Design review of a minibinder for a Litoreibacter Xre family regulator

The target is an Xre family transcriptional regulator from Litoreibacter.

Target sequence: MTKFGPHLQFWRKARRLSQLQLALEADVSSRHISFLETGRAQPSRAMIRHLSDILDVPNARRNELFDAAGFAPQHQRSALSDDHMQMVSGAMSALLSRHDPFPAVVLDPLWTLVQMNQSASKLFAMAGLGPGASLLDAAKTPGTAAQMIENWGEVGHHMLQRLRTESRAAGGILALDQAAEALVRDPDIAAYQPPAILPPIITTIYRSGPLRLPLFSTFVQFGGAEDLAISDLKIELMFPADPDAETLLRAL

Starting binder, 66 residues: MKKKVKKFNFKLIGTTSETLKIIEESLRDLIKETENEQHRQIWEQMLEAFLIAKEEQAKKEARRAS

Co-folded model of the target and the binder:
């Protein structure tokens, strides 16, 4: 009993492809795509991988396609707390620690702080955030992000775009969509007028009382790993935006 | 025929030449210093993916400059 067809159709439509366009991209007949979507044909494992590559299905979602076709999972999904994820967690922890005294974190797909180096722990502790905290909660709570971030209107504008992009790429994540809807209604974000030429780097100006700490971030996102839990993780590496910020980070 | 297998895909957002250098040096130092072979393999795969992403970004920037 195959439920693969509806999953294939979902991803094809999510990528805005017709059956003909998908067939051309995948080098198969459009009749074959139609048969797969209506359940008249069963896909091989190779076909599922091939179509998933063409449709850019995130590794975290590919097991749904294999399961729907009646196959064992191709990619093992593990929490960070099991034996395999403990090994991966150790590798991530060492990478984050090497970034000290500049803040670094590992985020899950819901923007949960899974790991932090020492500098990040101190930074987020000023806002009452620790391991397991959701950065989406700050975004959804009126005034909270604006207290912590001097230029929240600018930062929140770009955060909104990122939430929508990540949710769309993943095929829809309710928590990200809900946070995006909350940001749409944020008056600081609504009032922000982006410059005509967007800078390549967005500075986040963290504050605590008179203290100002301008930082910018580089994201490293995993993909293509055979272990699905790894491909879900994001590493955010933060850097001081000026020499005073660097001096401050090194003094913490 | 057989394409190069990539274990990690990097998406680089918000980078400068200095931040790219820092990231690369961190991965290379971890690979060199570790006694844990499983960790080394993870970072080697990350470094390979990082170098590919860095090259692709440089190609995009060269096209805009021309």
């Amino acid at each position: 009993m195959t439920k693969f067809g509806p999953h294939l159709q979902f991803w094809r439509k999510a990528r805005r492809l017709s059956q003909l366009q998908l067939a051309l991209e995948a080098d198969v007949s459009s009749r074959h795509i139609s048969f797969l979507e209506t359940g008249r044909a069963q896909p091989s494992r190779a076909m599922i991988r091939h179509l998933s590559d063409i449709l850019d299905v995130p590794n975290a979602r590919r097991n749904e396609l294999f399961d729907a076709a009646g196959f064992a999972p191709q990619h093992q999904r593990s929490a960070l707390s099991d034996d395999h994820m403990q090994m991966v967690s150790g590798a991530m922890s060492a990478l984050l620690s090497r970034h000290d005294p500049f803040p670094a974190v590992v985020l899950d797909p819901l923007w949960t702080l899974v790991q932090m180096n020492q500098s990040a722990s101190k930074l987020f502790a000023m806002a009452g955030l620790g391991p397991g905290a959701s950065l989406l909660d700050a975004a959804k709570t009126p005034g909270t992000a604006a207290q912590m971030i001097e230029n929240w209107g600018e930062v929140g504008h770009h955060m909104l775009q990122r939430l929508r992009t990540e949710s769309r790429a993943a095929g829809g994540i309710l928590a990200l969509d809900q946070a995006a809807e909350a940001l749409v209604r944020d008056p600081d974000i609504a009032a922000y007028q982006p410059p005509a030429i967007l800078p390549p780097i967005i500075t986040t100006i963290y504050r605590s009382g008179p203290l100002r700490l301008p930082l910018f971030s580089t994201f490293v996102q995993f993909g293509g790993a055979e272990d699905l839990a790894i491909s879900d993780l994001k590493i955010e590496l933060m850097f001081p935006a000026d020499p005073d910020a660097e001096t401050l980070l090194r003094a913490l | 025929m057989k394409k190069k297998v990539k274990k990690f895909n990097f998406k680089l957002i918000g980078t400068t030449s200095e931040t790219l250098k820092i990231i690369e040096e961190s991965l290379r130092d971890l690979i060199k210093e570790t006694e844990n072979e499983q960790h080394r393999q993870i970072w080697e795969q990350m470094l390979e993916a990082f170098l590919i992403a860095k090259e692709e970004q440089a190609k995009k920037e060269a096209r805009r400059a021309s």

All structures and binding effects described here are computed predictions, not experimental measurements.

Trial 1 is I42A, and its predicted affinity falls far below that of the starting design, which is the initial baseline. Ile42, in the binder's second helix, rests against Met87, Val88 and Ala91 on a target helix. With alanine there, the model cannot place the binder with confidence. A branched hydrophobic side chain suits this nonpolar patch, and cutting it to a methyl group probably removes an important anchor. Ile42 stays.

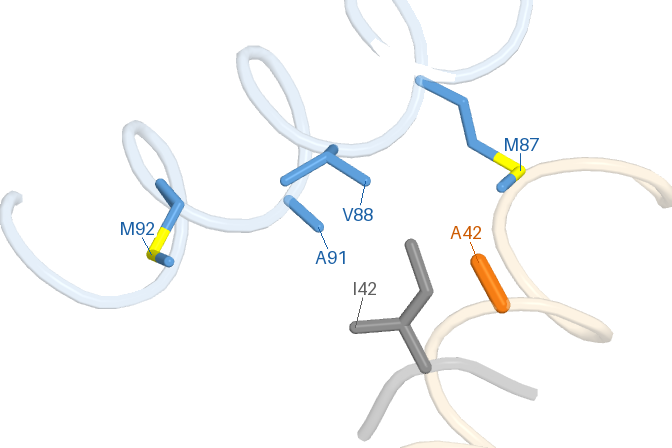
I42A beside target Met87, Val88, Ala91 and Met92, with the old side chain in gray, the new one in orange and the target's residues in blue. These views use one predicted model apiece and draw its polar contacts as dashes; the text goes by what most predictions agree on, which may be fewer bonds.

Trial 2 is E33A, and the predicted binding outlook is strongly negative. Glu33, in the binder's first helix, forms a salt bridge with target Arg98. Alanine cannot make that bridge, and the variant has no reliable docked structure. The missing charge is a tempting explanation, but without a structure to inspect, the contacts do not establish the cause. The edit is dropped.

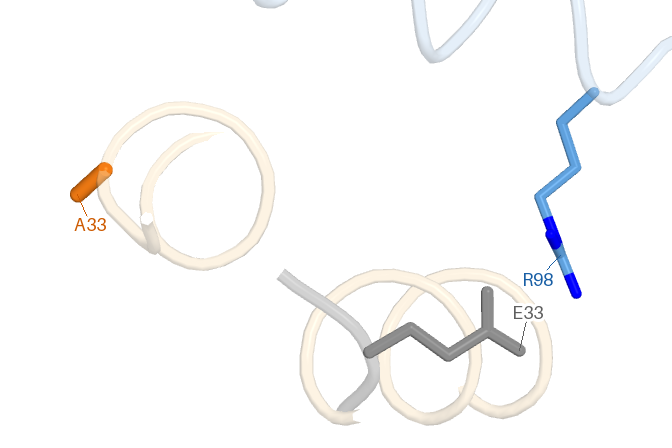
E33A near target Arg98, with the variant superposed on the earlier design's pose.

In trial 3, the M46L variant shows reduced predicted binding. Met46, in the binder's second helix, touches target Phe222, and leucine keeps that contact, so the contacts alone do not account for the decline. Methionine's longer, unbranched chain may adapt to the space better than leucine's forked one. The starting design remains the baseline.

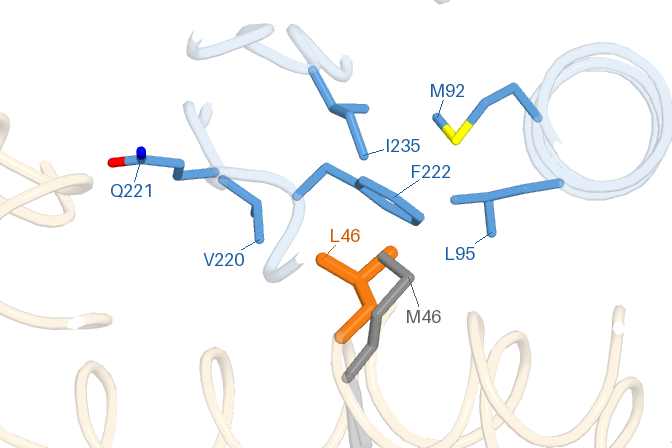
M46L among target Met92, Leu95, Val220, Gln221, Phe222 and Ile235.

Trial 4 is I13A, whose predicted affinity exceeds the baseline's. Ile13, in the loop after the binder's strand, lies against target Phe219 and makes a backbone hydrogen bond with it. Ala13 leaves that site and only grazes target Pro200 and Ile201.

The binder's strand also changes its pairing. Asn9 moves its backbone hydrogen bond from target Gly223 to Gln221, and Lys7 takes over the bond to Gly223. Binder Phe8 trades contact with target Ile230 for Val220, while binder Gly14 loses its hydrogen bond to target Thr218. Removing the isoleucine appears to let the strand slide by two residues into a more favorable register, which may matter more than anything the alanine touches. I13A is carried forward.

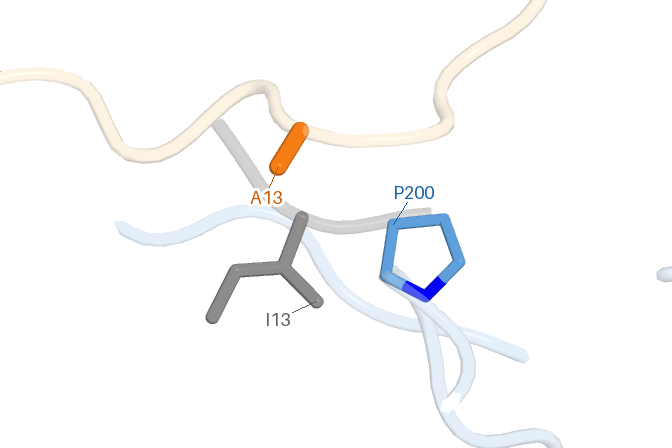
I13A near target Pro200, with the old binder superposed on the new pose.

Trial 5 is H39F, with a neutral outlook for predicted binding. His39, in the binder's second helix, sits against target Met87, Gly90 and Ala91 and hydrogen-bonds to the backbone at Met87 and Ala91. Phenylalanine covers the same residues without hydrogen bonding, and binder Asp29 loses its salt bridge to target Arg98. A flat ring of either kind seems to suit the shallow surface that glycine and alanine leave. His39 is retained.

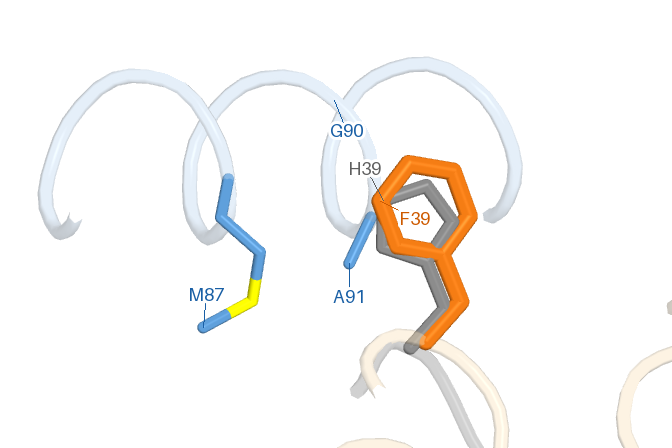
H39F against target Met87, Gly90 and Ala91.

In trial 6, the K6Y variant shows improved predicted binding. Lys6, in the loop just before the binder's strand, only brushes target Gly223. Tyrosine hydrogen-bonds to target His84 and nestles against His84, Phe222 and Gly224. Binder Lys4 also comes into contact with target His84 and Ala225, and binder Ala13 settles against target Pro200.

The likely advantage is that a broad ring with a polar tip can bridge the target's helix and the end of its strand, which the flexible lysine does not do. K6Y joins I13A in the baseline.

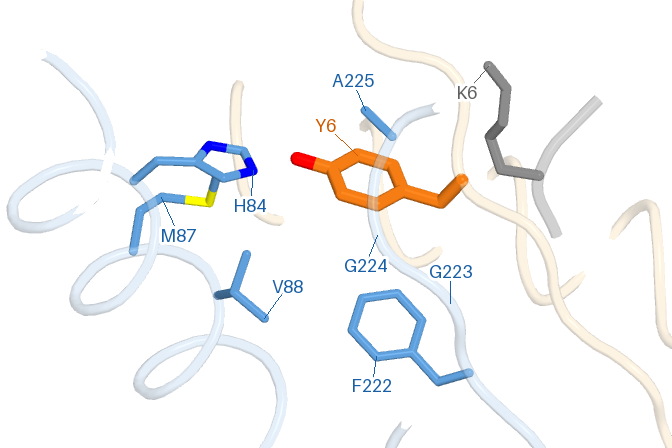
K6Y with target His84, Met87, Val88 and Phe222 through Ala225.

Trial 7 is K11Q, and its predicted affinity roughly equals the baseline's. In the shifted register, Lys11 of the binder's strand makes the backbone hydrogen bond to target Phe219. Glutamine keeps it. Because the bond uses main-chain atoms, the side chain's charge appears to matter little. The baseline is unchanged.

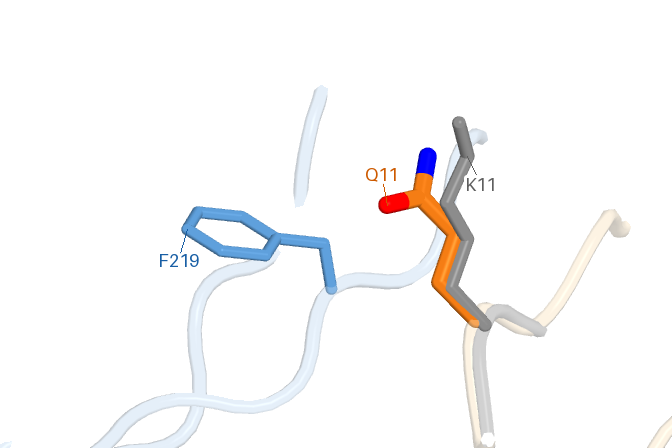
K11Q next to target Phe219.

Trial 8 is S26A, and the predicted effect on binding is about neutral. Ser26, in the binder's first helix, makes only glancing contact with target Arg98, as does alanine. The hydroxyl seems to contribute little to the interface, and alanine's greater tendency to form helices brings no evident benefit. Ser26 stays.

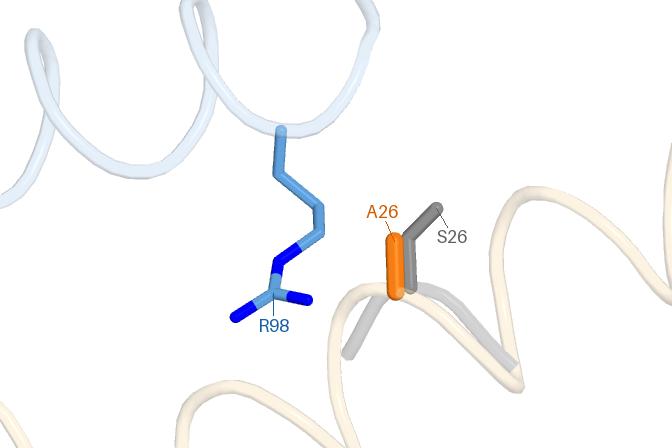
S26A near target Arg98.

In trial 9, the K4R variant shows essentially unchanged predicted binding. Lys4, in the binder's N-terminal loop, lies against target His84 and Ala225. Arginine keeps those contacts and adds a hydrogen bond to His84 and a salt bridge to target Asp227. Binder Lys7 also gains a backbone hydrogen bond to target Gly224. Polar bonds near a chain end may only just repay the cost of shedding water and ordering the loop. The edit is not kept.

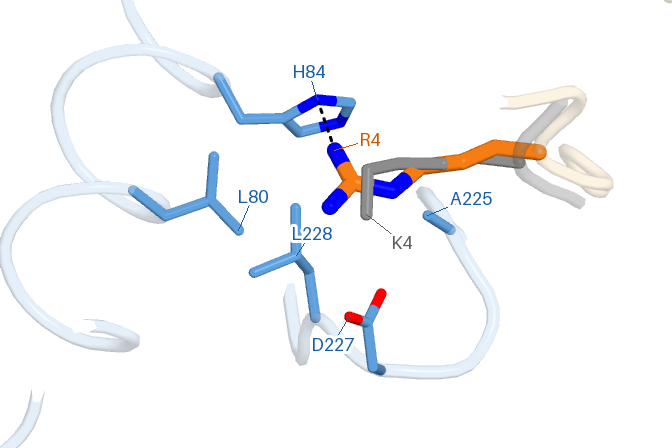
K4R with target Leu80, His84, Ala225, Asp227 and Leu228.

Trial 10 is F10W, whose predicted affinity is level with the baseline's. Phe10, on the binder's strand, contacts target Val220. Tryptophan does too, and also reaches target Leu237, while binder Lys7 picks up a salt bridge with target Asp56. The site evidently has room for a larger aromatic, but phenylalanine may already supply most of the useful hydrophobic burial. Phe10 stays.

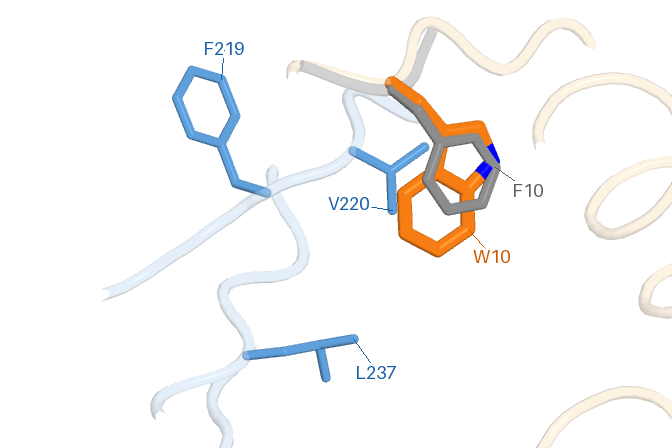
F10W beside target Phe219, Val220 and Leu237.

Trial 11 is T15I, and the modelled binding outlook is neutral. Thr15, in the loop leading to the binder's first helix, touches target Ile201. Isoleucine, also beta-branched but entirely nonpolar, extends the contact to target Phe216 and Thr218. Binder Lys11 gains a backbone hydrogen bond to Thr218, but binder Ala13 loses its contact with target Pro200. The loop may be exchanging one set of contacts for another of similar value. Thr15 is retained.

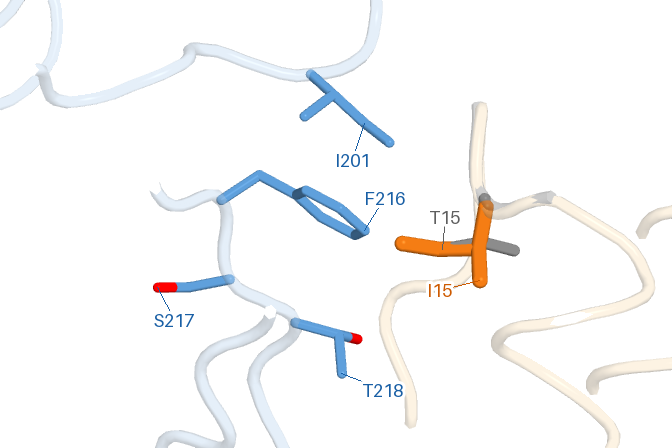
T15I with target Ile201, Phe216, Ser217 and Thr218.

In trial 12, the N9A variant shows about the same predicted binding as the baseline. Asn9, on the binder's strand, pairs with target Gln221 through the backbone, and alanine preserves that bond. Binder Val5 and Lys7 gain backbone hydrogen bonds to target Glu226 and Gly224, respectively, and binder Met46 reaches target Met92, all without a clear benefit. The asparagine side chain appears dispensable, but the edit is not adopted.

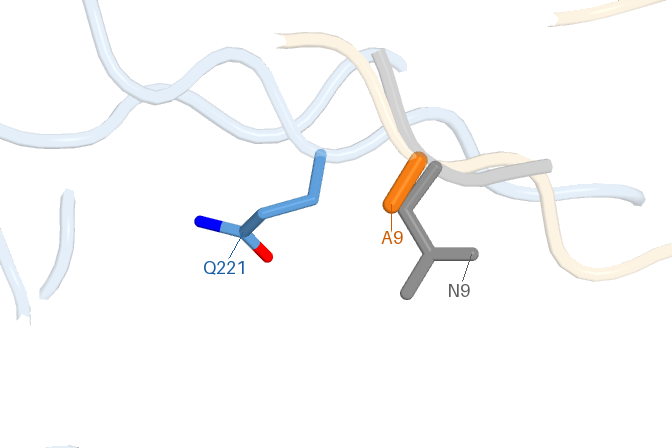
N9A next to target Gln221.

Trial 13 is E33I, and its predicted affinity roughly matches the baseline's. The salt bridge from binder Glu33 to target Arg98 disappears, and isoleucine makes no lasting contact with the target. The bridge is therefore not essential in this design, which cautions against blaming the E33A result on charge alone. That edit was made before I13A and K6Y, so the difference could lie in the side chain or in a baseline that now tolerates more. The contacts do not settle it. Glu33 stays.

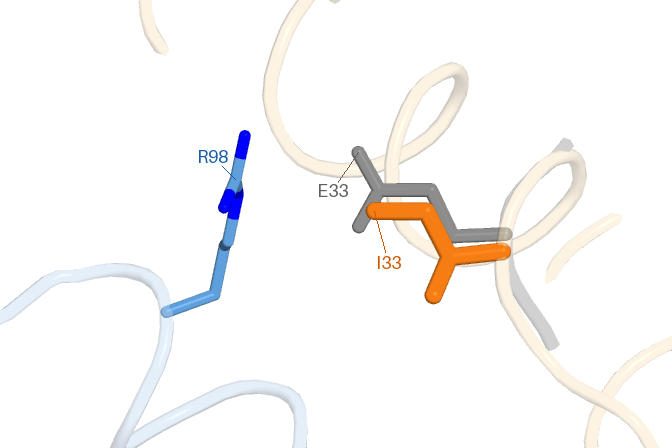
E33I near target Arg98.

Trial 14 is I22F, with a neutral outlook for predicted binding. Ile22, in the binder's first helix, lies against target Phe239. Phenylalanine keeps that contact and extends to target His99 and Phe102. An aromatic ring is a reasonable partner for these residues, and the contacts do not show why the wider coverage earns nothing. Ile22 is retained.

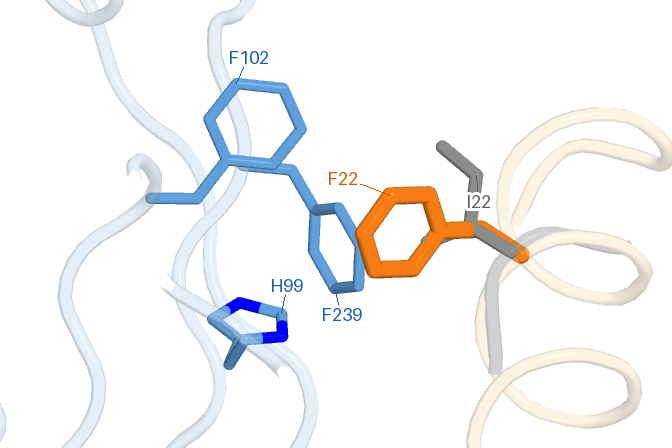
I22F among target His99, Phe102 and Phe239.

In trial 15, the D29F variant shows little change in predicted binding. Asp29, in the binder's first helix, both touches target Arg98 and forms a salt bridge with it. Phenylalanine keeps the contact without the bridge. Elsewhere, binder Lys7 gains a backbone hydrogen bond to target Gly224, and binder Tyr6 loses its packing against target His84. A ring lying against arginine may compensate for the lost charge, or the neighboring Glu33 may suffice. Asp29 stays.

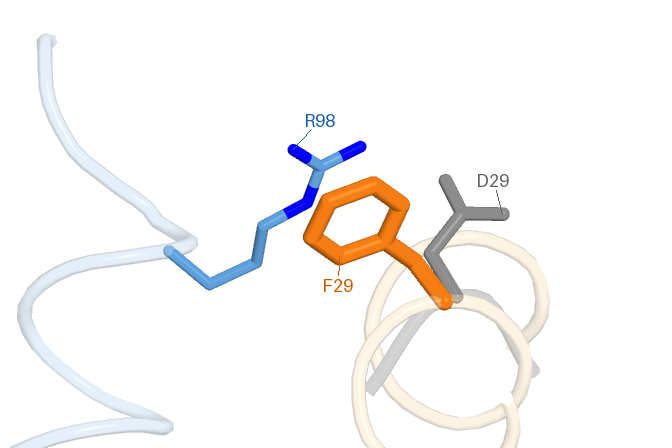
D29F against target Arg98.

Trial 16 is K11I, whose predicted affinity is on a par with the baseline's. Isoleucine keeps the backbone hydrogen bond from the binder's strand to target Phe219 and adds side-chain contact with that residue. Binder Val5 gains a backbone hydrogen bond to target Glu226 and binder Asn9 a hydrogen bond to target Gln221, while binder Ala13 slips off target Pro200. Although isoleucine generally suits strands, the main chain again seems to do the work here. The edit is not kept.

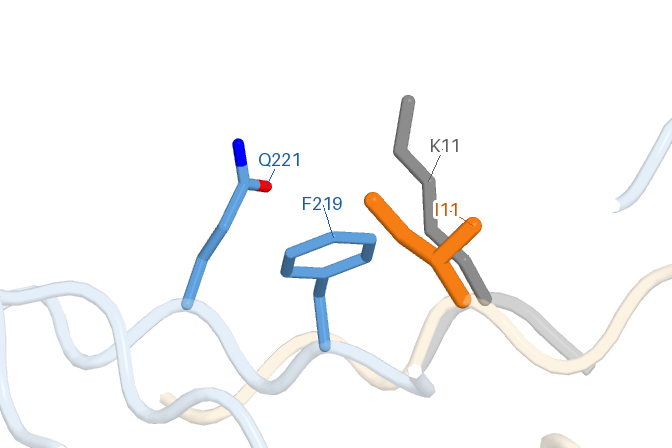
K11I with target Phe219 and Gln221.

Trial 17 is K7F, and the computed binding outlook is neutral. Lys7, on the binder's strand, makes a backbone hydrogen bond to target Gly223. Phenylalanine preserves it and lays its ring against target Gly224, while binder Val5 gains a backbone hydrogen bond to target Ala225. The glycine-rich loop probably offers too little nonpolar surface to reward a large ring. Lys7 stays.

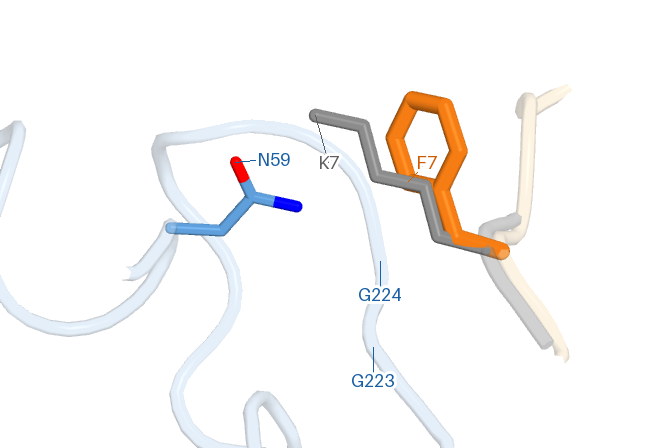
K7F near target Asn59, Gly223 and Gly224.

In trial 18, the K11N variant shows essentially unchanged predicted binding. Asparagine keeps the backbone hydrogen bond to target Phe219, just as lysine, glutamine and isoleucine do. With charged, polar and hydrophobic residues all faring alike, this position on the binder's strand appears to matter for its backbone. The baseline stands.

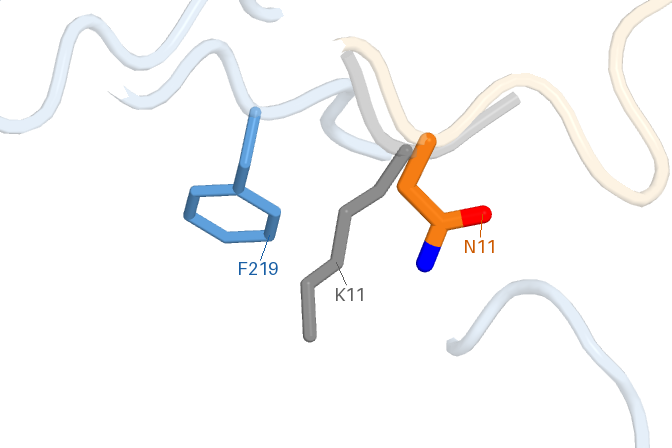
K11N next to target Phe219.

The best design overall is the starting binder with I13A and K6Y. It is predicted to bind far better than the start, and its interface is modelled with confidence.

Final sequence: MKKKVYKFNFKLAGTTSETLKIIEESLRDLIKETENEQHRQIWEQMLEAFLIAKEEQAKKEARRAS

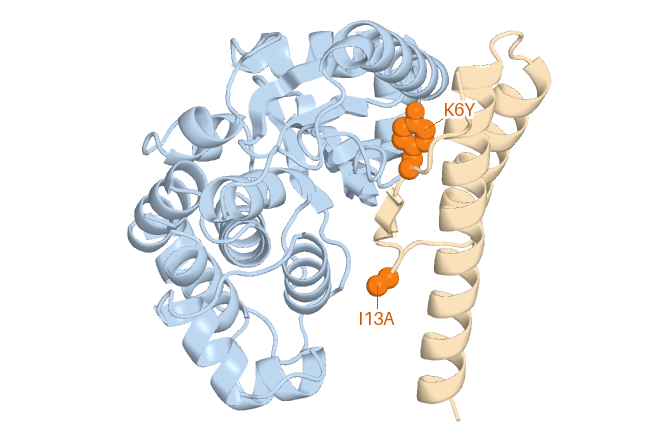
The whole final complex, with the target in pale blue, the binder in pale orange and the side chains that differ from the start as orange spheres.

For this target, the predictions favor a binder strand whose positions 7, 9 and 11 pair through the backbone with target Gly223, Gln221 and Phe219. Side chains at those positions can vary. Between them, binder Phe8 and Phe10 lay aromatic rings against target Val220, with Phe8 also meeting Phe222. The favored residues on either side are a small alanine at 13, which seems to permit this register, and a tyrosine at 6, which reaches target His84 and Phe222.

On the binder's second helix, the predictions favor a substantial hydrophobic residue at 42, against target Met87, Val88 and Ala91, and methionine at 46, which contacts target Leu95 and Val220 in the final design. Histidine and phenylalanine both serve at 39. Binder Trp43 against target Ala91 and Ala94, Leu30 against Ala94, Leu95 and Arg98, and Thr19 and Ile23 against Phe239 also line the interface, though none was varied. Binder Asp29 and Glu33 pair with target Arg98, but either bridge can be lost alone in the final design at little predicted cost.

The predictions argue against alanine at 42 or 33 and leucine at 46, all tested only in the starting design, and against restoring Ile13 or Lys6. They also give little reason to pursue extra contacts for their own sake, since those added at binder positions 4, 7, 10, 11, 15 and 22 leave predicted binding about where it was.